Designing a nanobody against a Lactobacillus AAA+ ATPase domain-containing protein

The target, an AAA+ ATPase domain-containing protein from Lactobacillus: MKDVKVAAALSIKTYPDTCSIHKTCHLMGIDGKDPICPKCEQEKIEQEKVANVEKFKEKNIRGVLRRSSLVDDKDTFKCNFDSYNTQNGTIEAQIKQKARSIAGEYYLHPEKEFNSVLYGTPGTGKTHLSMAILKAVNENADPAQKCLFMNVESLFGKIKASFENPNSWWTVENVKDLFESVDLLVLDDLGTESAMRRQGDEASNFVQETLKEILDKQRRVIITTNLNSDQLNRVYNPKVVSRILRGSSGHVIDFSDVKDKRVLGF

The starting nanobody, numbered sequentially along the chain: EVQLVESGGGLVQPGGSLRLSCAASDYTDSIIPMGWYRQAPGKGREFVAAINSVGIANYADSVKGRFTISRDNSKNTVYLQMNSLRAEDTAVYYCAAELNVASGGTYWGQGTQVTVSS

This is the structural model for those sequences.
Amino acid sequence: MKDVKVAAALSIKTYPDTCSIHKTCHLMGIDGKDPICPKCEQEKIEQEKVANVEKFKEKNIRGVLRRSSLVDDKDTFKCNFDSYNTQNGTIEAQIKQKARSIAGEYYLHPEKEFNSVLYGTPGTGKTHLSMAILKAVNENADPAQKCLFMNVESLFGKIKASFENPNSWWTVENVKDLFESVDLLVLDDLGTESAMRRQGDEASNFVQETLKEILDKQRRVIITTNLNSDQLNRVYNPKVVSRILRGSSGHVIDFSDVKDKRVLGF
Amino acid sequence: EVQLVESGGGLVQPGGSLRLSCAASDYTDSIIPMGWYRQAPGKGREFVAAINSVGIANYADSVKGRFTISRDNSKNTVYLQMNSLRAEDTAVYYCAAELNVASGGTYWGQGTQVTVSS
Repeated sequence: MKDVKVAAALSIKTYPDTCSIHKTCHLMGIDGKDPICPKCEQEKIEQEKVANVEKFKEKNIRGVLRRSSLVDDKDTFKCNFDSYNTQNGTIEAQIKQKARSIAGEYYLHPEKEFNSVLYGTPGTGKTHLSMAILKAVNENADPAQKCLFMNVESLFGKIKASFENPNSWWTVENVKDLFESVDLLVLDDLGTESAMRRQGDEASNFVQETLKEILDKQRRVIITTNLNSDQLNRVYNPKVVSRILRGSSGHVIDFSDVKDKRVLGF
Repeated sequence: EVQLVESGGGLVQPGGSLRLSCAASDYTDSIIPMGWYRQAPGKGREFVAAINSVGIANYADSVKGRFTISRDNSKNTVYLQMNSLRAEDTAVYYCAAELNVASGGTYWGQGTQVTVSS
């Protein structure tokens, strides 16, 4: 009543013509305005209400990336494809194009379960492109997908701290439930969580069992690691490695020949 | 820097109910998770409940079945519905939030007093 009274004082007329869709519904209007079907207007209003609710839900889903992800450096959230600078004909340009292809496969085929592995030399853009892939899926998926980024060392730091402070939210159970609830997960910098066990190079039983459970529940995972295939097999038992590499044929990006970008500004 | 604004504390009789609210504002970093802690006189601060942005929650055993945590992401607000209140629930209730950067700490509100008087 309050905000729509501008023309309410004008006479409202019912016309003998009926709506072509609602054939028993007579058109209505005021002089100087095109007649309308009251039923069509009710349906338009209801459709707009439904559409607004769906848009709100999609924004909440897309917000998971920012609200639930854990990074070791907040500048990681600034990474996207446009900010990964390349020149034509370089290995970096080929890597960027492969990462774009993987992103497209994830957002165009939400039912397709496969892992991706970005491996190689530190400081070469693996984390940057993993966030770029995740953002591209976050922005382009229809229906919207929940996207999550987790720095592995930071994650296990939170989990291990919860053992000494047992009422933390960062229980193994809550983390597994979170990872199961999303559509695409980045596990960033896999292998660093085992650096404290450099004798023998093996990850702890706790870390290996936790990773196995996570990878059983989430089948769409992008993994970044400094470890090559041989190193992965030394750090993790075969059951964990098999899960890391599940569906990864055609989805592996090798950064070994990329120069460390942190040494020279571009 | 995150600022947490609590409300909803007060005096209530045993068996009664209260609803606490905590709104997070002035955040340039994302917040995960948010929750509630409490501190009774002469005791240490104890966990009550926490929830992340996808609705995954955990509770202290002492409040399970009586307290419900919920979160409205559009308002960055967490709620604690406290039912069947008991004298041992008397405490200052603090809102807490963790940043999504590993080097970030836990942010705390100023606290709101809940008193359950028999």

All structures and binding changes described here are computational predictions, not experimental observations.

1. Does N52S make this binder stickier to the target? No, it is predicted to be less sticky. Asn52, in the binder's CDR2, rests against Trp169 in a target loop, and the smaller serine still touches it. Elsewhere, binder Asn58 loses its hydrogen bond to the backbone of target Ser168, while binder Pro33 and Val101 lose touch with target Trp170 and Val71, respectively. Asparagine may help hold CDR2 in place against the loop. The starting design remains the current lead.

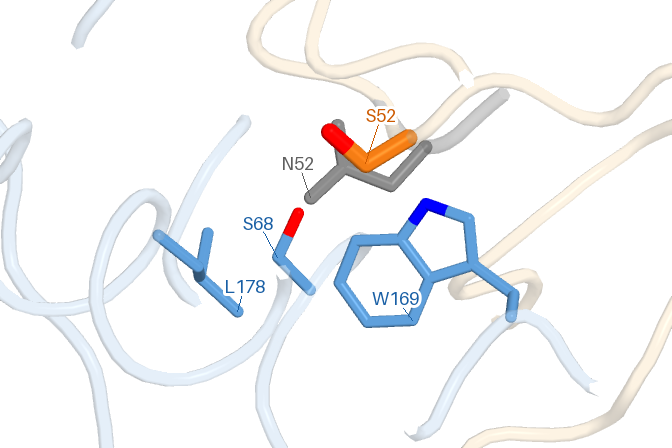
N52S near target Ser68, Trp169 and Leu178, with the old side chain in gray, the new one in orange and target residues in blue. These views use one predicted model apiece and draw its polar contacts as dashes; the text goes by what most predictions agree on, which may be fewer bonds.

2. If we introduce A102M, should we expect the binder to improve? No, expect a steep decline. Ala102 in CDR3 forms a backbone-to-backbone hydrogen bond with target Val71 and sits against target Ser154. With methionine, the binder has no reliably predicted placement, so its new contacts cannot be read. A long side chain may not fit where the chains approach so closely. Ala102 stays.

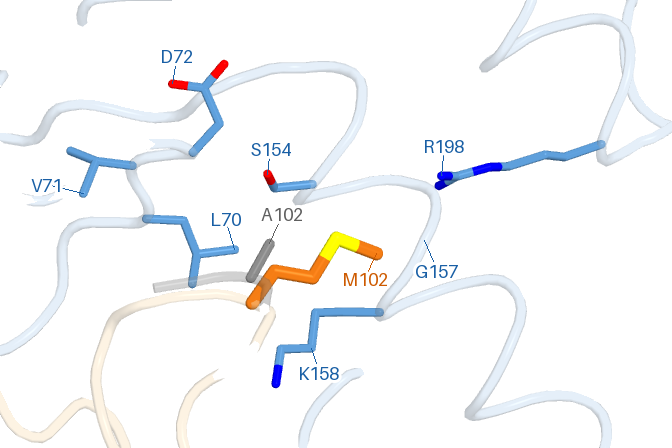
A102M, with nearby target residues including Val71, Ser154 and Lys158.

3. Should the I31R variant bind worse than the current lead? Yes, it is predicted to bind far worse. Ile31 in CDR1 only grazes target Arg67, and the modelled position of the variant is too uncertain to interpret. Placing a positive charge near that arginine could be unfavorable, or isoleucine may support the shape of CDR1. The mutation is dropped.

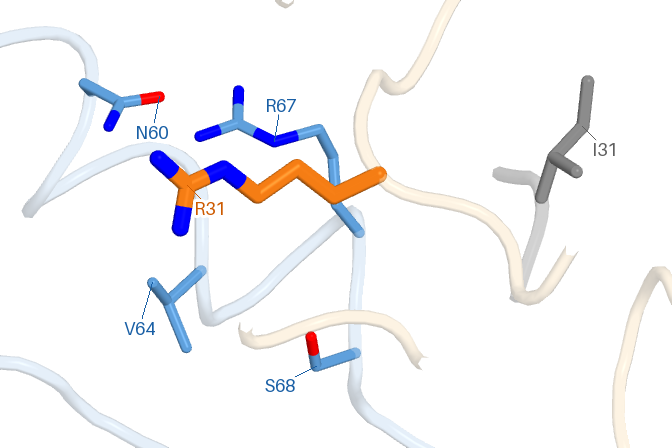
I31R, with the variant laid onto the earlier design's pose near target Asn60, Val64, Arg67 and Ser68.

4. Is the binder stickier with N58K? Yes, the prediction is stickier. Asn58 in CDR2 hydrogen-bonds to the backbone of target Ser168 and lies against Trp169. Lysine keeps these interactions, adds a hydrogen bond to the backbone of target Pro166 and touches Thr171. Its long, flexible chain and terminal amine seem well suited to reaching the loop's backbone oxygens.

The gain comes even though binder Arg71 now lies near the similarly charged target Arg67. The contacts of binder Pro33 with target Trp170 and binder Val101 with target Val71 also disappear, as with N52S, so those losses alone do not decide an outcome. The N58K variant becomes the current lead.

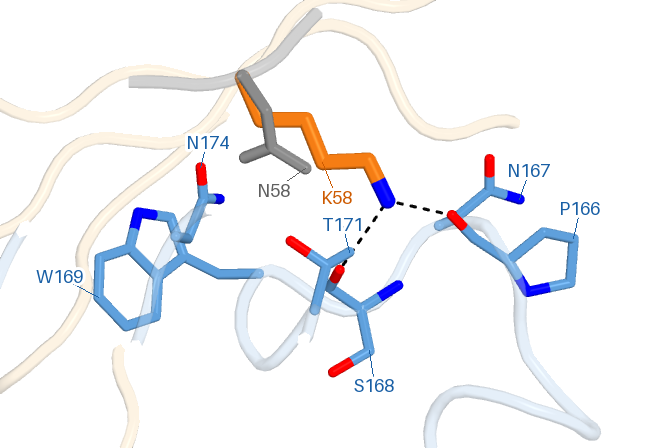
N58K beside the target loop containing Pro166, Ser168, Trp169 and Thr171.

5. Should we expect S30N to improve on the current lead? No, expect a decline. Ser30 in CDR1 hydrogen-bonds to target Arg66 in the starting design, but in the current lead it only brushes that residue. Asparagine makes similarly faint contact, so the contacts do not explain the decline. Ser30 is retained.

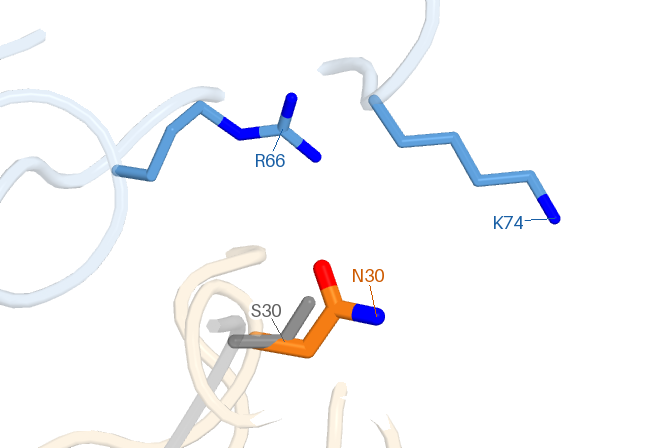
S30N, shown with target Arg66 and Lys74.

6. Would V54E leave the binder worse off than the current lead? Yes, far worse in the prediction. Val54 in CDR2 nestles against Val64 and Leu178, hydrophobic residues on target helices. The glutamate variant cannot be placed on the target with confidence. A likely reason is that a carboxylate gives up favorable interactions with water when pressed against such a greasy patch. Valine stays.

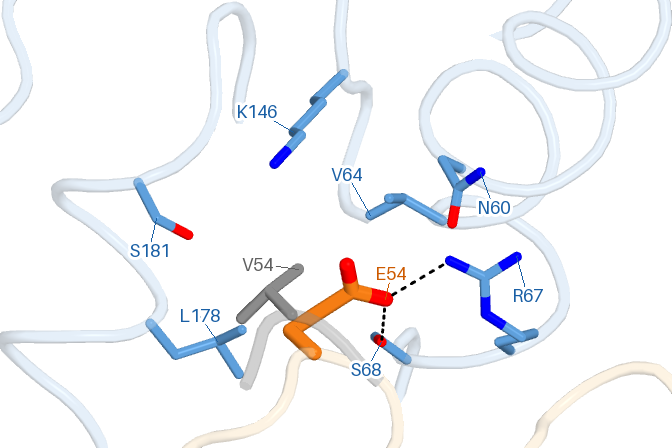
V54E, with surrounding target residues including Val64, Arg67 and Leu178.

7. Does K58W make the binder stickier? No, it is predicted to be much less sticky. Binder Lys58 donates hydrogen bonds to the backbone of target Pro166 and Ser168 while lying along Trp169 and Thr171. No dependable binding arrangement emerges with tryptophan. Its broad, rigid ring probably cannot reach the loop backbone as the slimmer asparagine and lysine do, and may crowd the loop. Lys58 is kept.

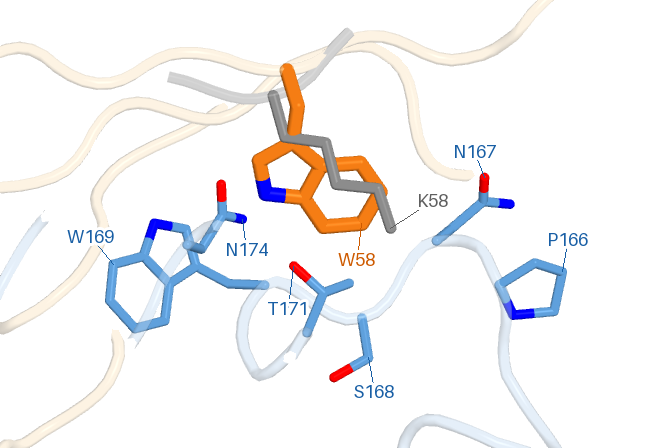
K58W, shown with target Pro166, Ser168, Trp169 and Thr171.

8. If we introduce N100L, is an improvement expected? No, a large decline is expected. Asn100 in CDR3 hydrogen-bonds to the backbone of target Arg66, pairs its own backbone with that of target Val71, and touches Phe77. Leucine gives up these interactions and settles against target Ser68, Ser69, Leu70 and Trp170 instead.

Binder Asp29 gains a salt bridge with target Lys74, and binder Ser74 meets target Lys59, but these do not compensate. Although leucine is close to asparagine in size, its side chain cannot form hydrogen bonds, which may be what anchors CDR3 here. The current lead is unchanged.

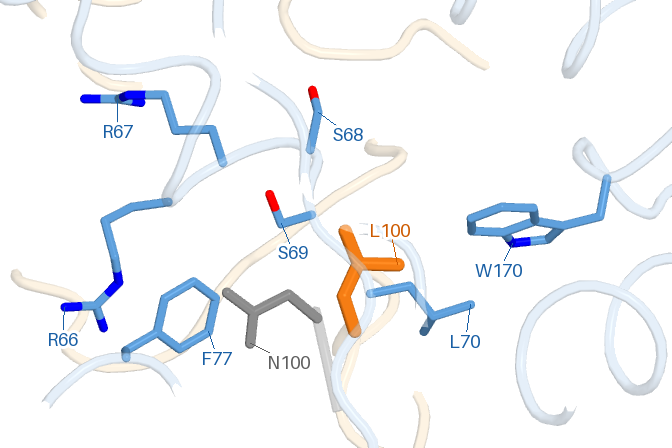
N100L among target residues including Arg66, Ser68, Leu70, Phe77 and Trp170.

9. Should the N100Q variant bind worse than the current lead? Yes, its predicted binding is worse, though the drop is smaller than with leucine. Glutamine preserves Asn100's hydrogen bond to the backbone of target Arg66 and its contact with Phe77. However, binder residues 100 and 102 lose their backbone hydrogen bonds to target Val71. The extra methylene group may push CDR3 out of alignment, which suggests that this site needs an amide with a particular reach. Asn100 stays.

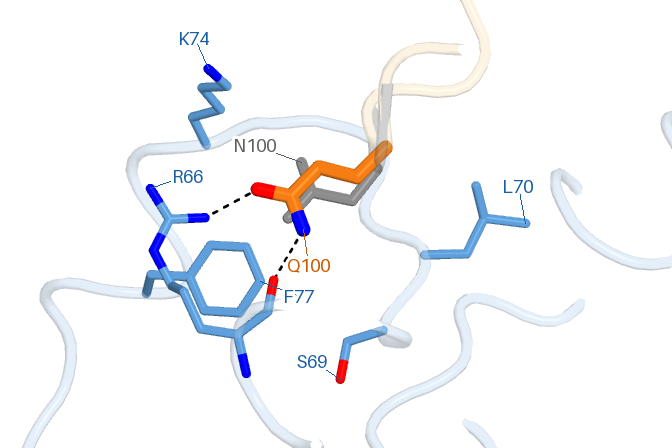
N100Q, with target residues including Arg66, Leu70 and Phe77.

10. Is the binder any stickier with P33F? No, it is predicted to be far less sticky. Pro33 in CDR1 lies against target Trp169. Phenylalanine touches the same residue and gains no new partner, while neighboring binder Ile32 loses contact with target Arg67. The large ring may be awkward to accommodate beside the tryptophan, although these small contact changes do not account for so large a drop. The mutation is discarded.

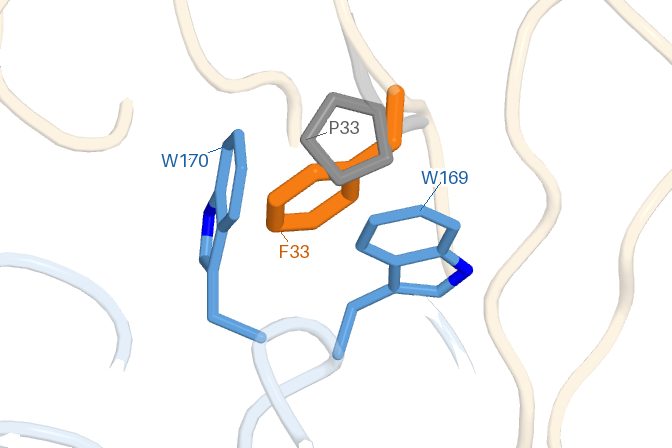
P33F beside target Trp169 and Trp170.

11. If we introduce P33I, should we expect a better binder? Yes, an improvement is expected. Where proline in the current lead touches only target Trp169, isoleucine also reaches Trp170. A branched hydrophobic side chain of moderate size appears to fit these rings better than either proline or phenylalanine.

Binder Arg71 is also no longer close to the positive charge of target Arg67, which may help. The variant improves despite losing the contacts of binder Ile32 with target Arg67 and binder Val54 with target Leu178. The current lead now carries N58K+P33I.

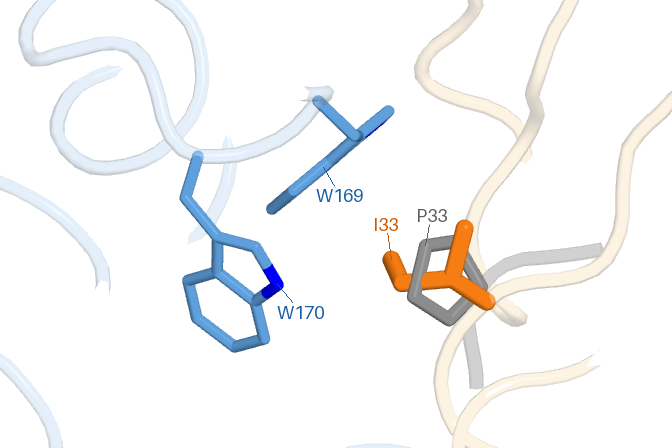
P33I beside target Trp169 and Trp170.

12. Is I56R likely to bind worse than the current lead? Yes, the prediction is far worse. Ile56 in CDR2 forms a backbone hydrogen bond to target Trp169 and fits against Trp169, Asn174, Asp177 and Leu178. Arginine keeps the hydrogen bond but packs only against Asp177, forming no salt bridge despite their opposite charges.

Binder Ala102 also loses contact with target Ser154, while binder Ser74 gains one with target Lys59. The site seems to depend more on compact hydrophobic filling than on a matching charge. Ile56 is retained.

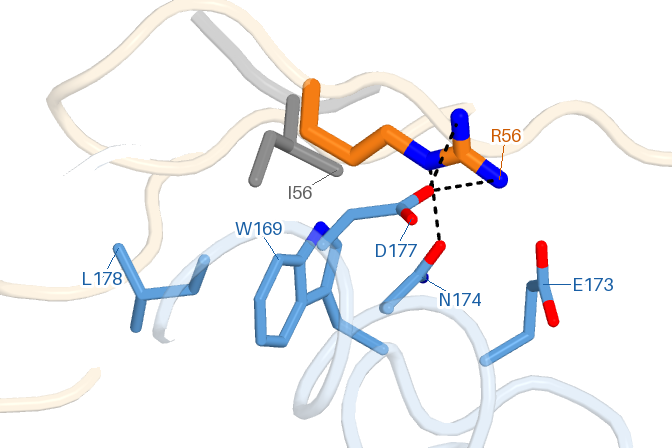
I56R among target Trp169, Glu173, Asn174, Asp177 and Leu178.

13. Does I33T make the binder stickier to the target? No, the model makes it less sticky. Binder Ile33 spans target Trp169 and Trp170, whereas threonine touches only Trp169. Binder Val54 regains contact with target Leu178, but that is not enough. Threonine branches like isoleucine yet is shorter and more polar, so it probably offers too little nonpolar surface to the rings. Isoleucine stays.

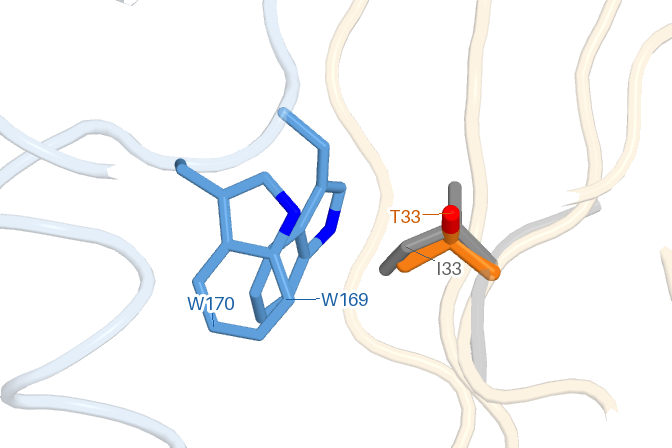
I33T beside target Trp169 and Trp170.

14. Should we expect the binder to improve with I32N? Yes, improvement is expected. Ile32 in CDR1 leans on target Ser68 and Trp170. Asparagine gives up the tryptophan contact but hydrogen-bonds to the backbone of target Arg67, Ser68 and Ser69, and lies against Arg67 and Ser68. A target helix gives way to a loop here, and helix ends often expose backbone groups that an amide can satisfy and a hydrocarbon cannot.

Binder Lys58 also gains packing against target Ser168, while binder Arg71 returns to the vicinity of target Arg67. This variant becomes the current lead.

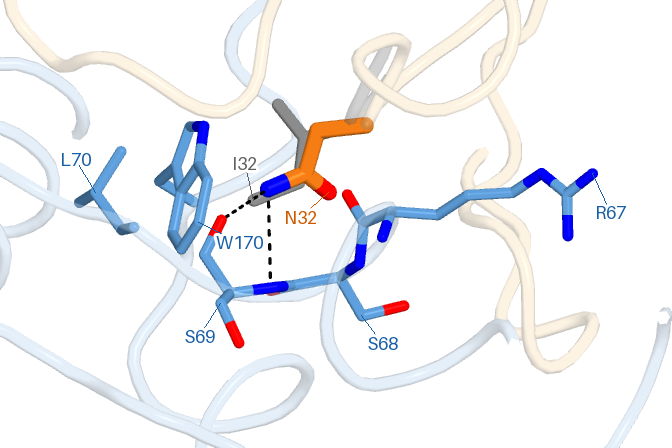
I32N, shown with target Arg67, Ser68, Ser69, Leu70 and Trp170.

The best design overall carries I32N+P33I+N58K. It is predicted to bind far better than the starting nanobody, and its interface is modelled with confidence.

Its sequence: EVQLVESGGGLVQPGGSLRLSCAASDYTDSINIMGWYRQAPGKGREFVAAINSVGIAKYADSVKGRFTISRDNSKNTVYLQMNSLRAEDTAVYYCAAELNVASGGTYWGQGTQVTVSS

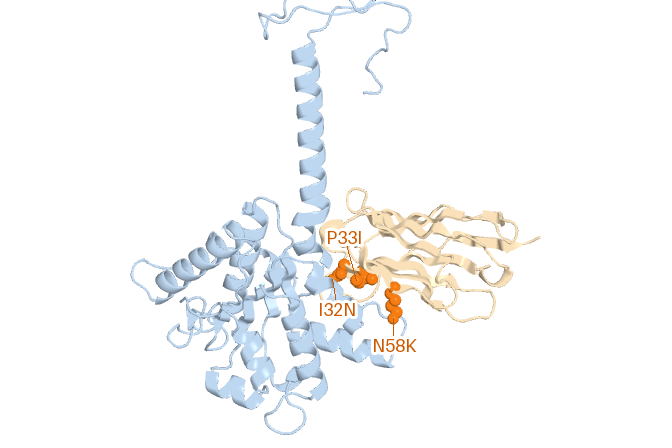
The final complex, with the target in pale blue, the binder in pale orange and the side chains that differ from the start as orange spheres.

Against this target, the predictions favor medium-sized hydrophobic side chains around Trp169, Trp170, Val64 and Leu178, supplied by binder Ile33, Val54 and Ile56. Along the target's exposed backbone, they favor hydrogen-bonding side chains of suitable length: binder Asn32 at target residues 67 to 69, Asn100 at target Arg66, and Lys58 at the loop around target Pro166. Binder Asn100 and the small Ala102 also pair their backbones with target Val71, and Asn52 is preferred over serine beside target Trp169. In the final model, salt bridges join binder Asp29 to target Arg67 and binder Glu98 to target Lys158, although no variant tests them.

The predictions disfavor large aromatic rings at binder positions 33 and 58, methionine at 102, arginine at 31 or 56, glutamate at 54, threonine at 33 and asparagine at 30. At position 100, even the modest lengthening from asparagine to glutamine is expected to weaken binding.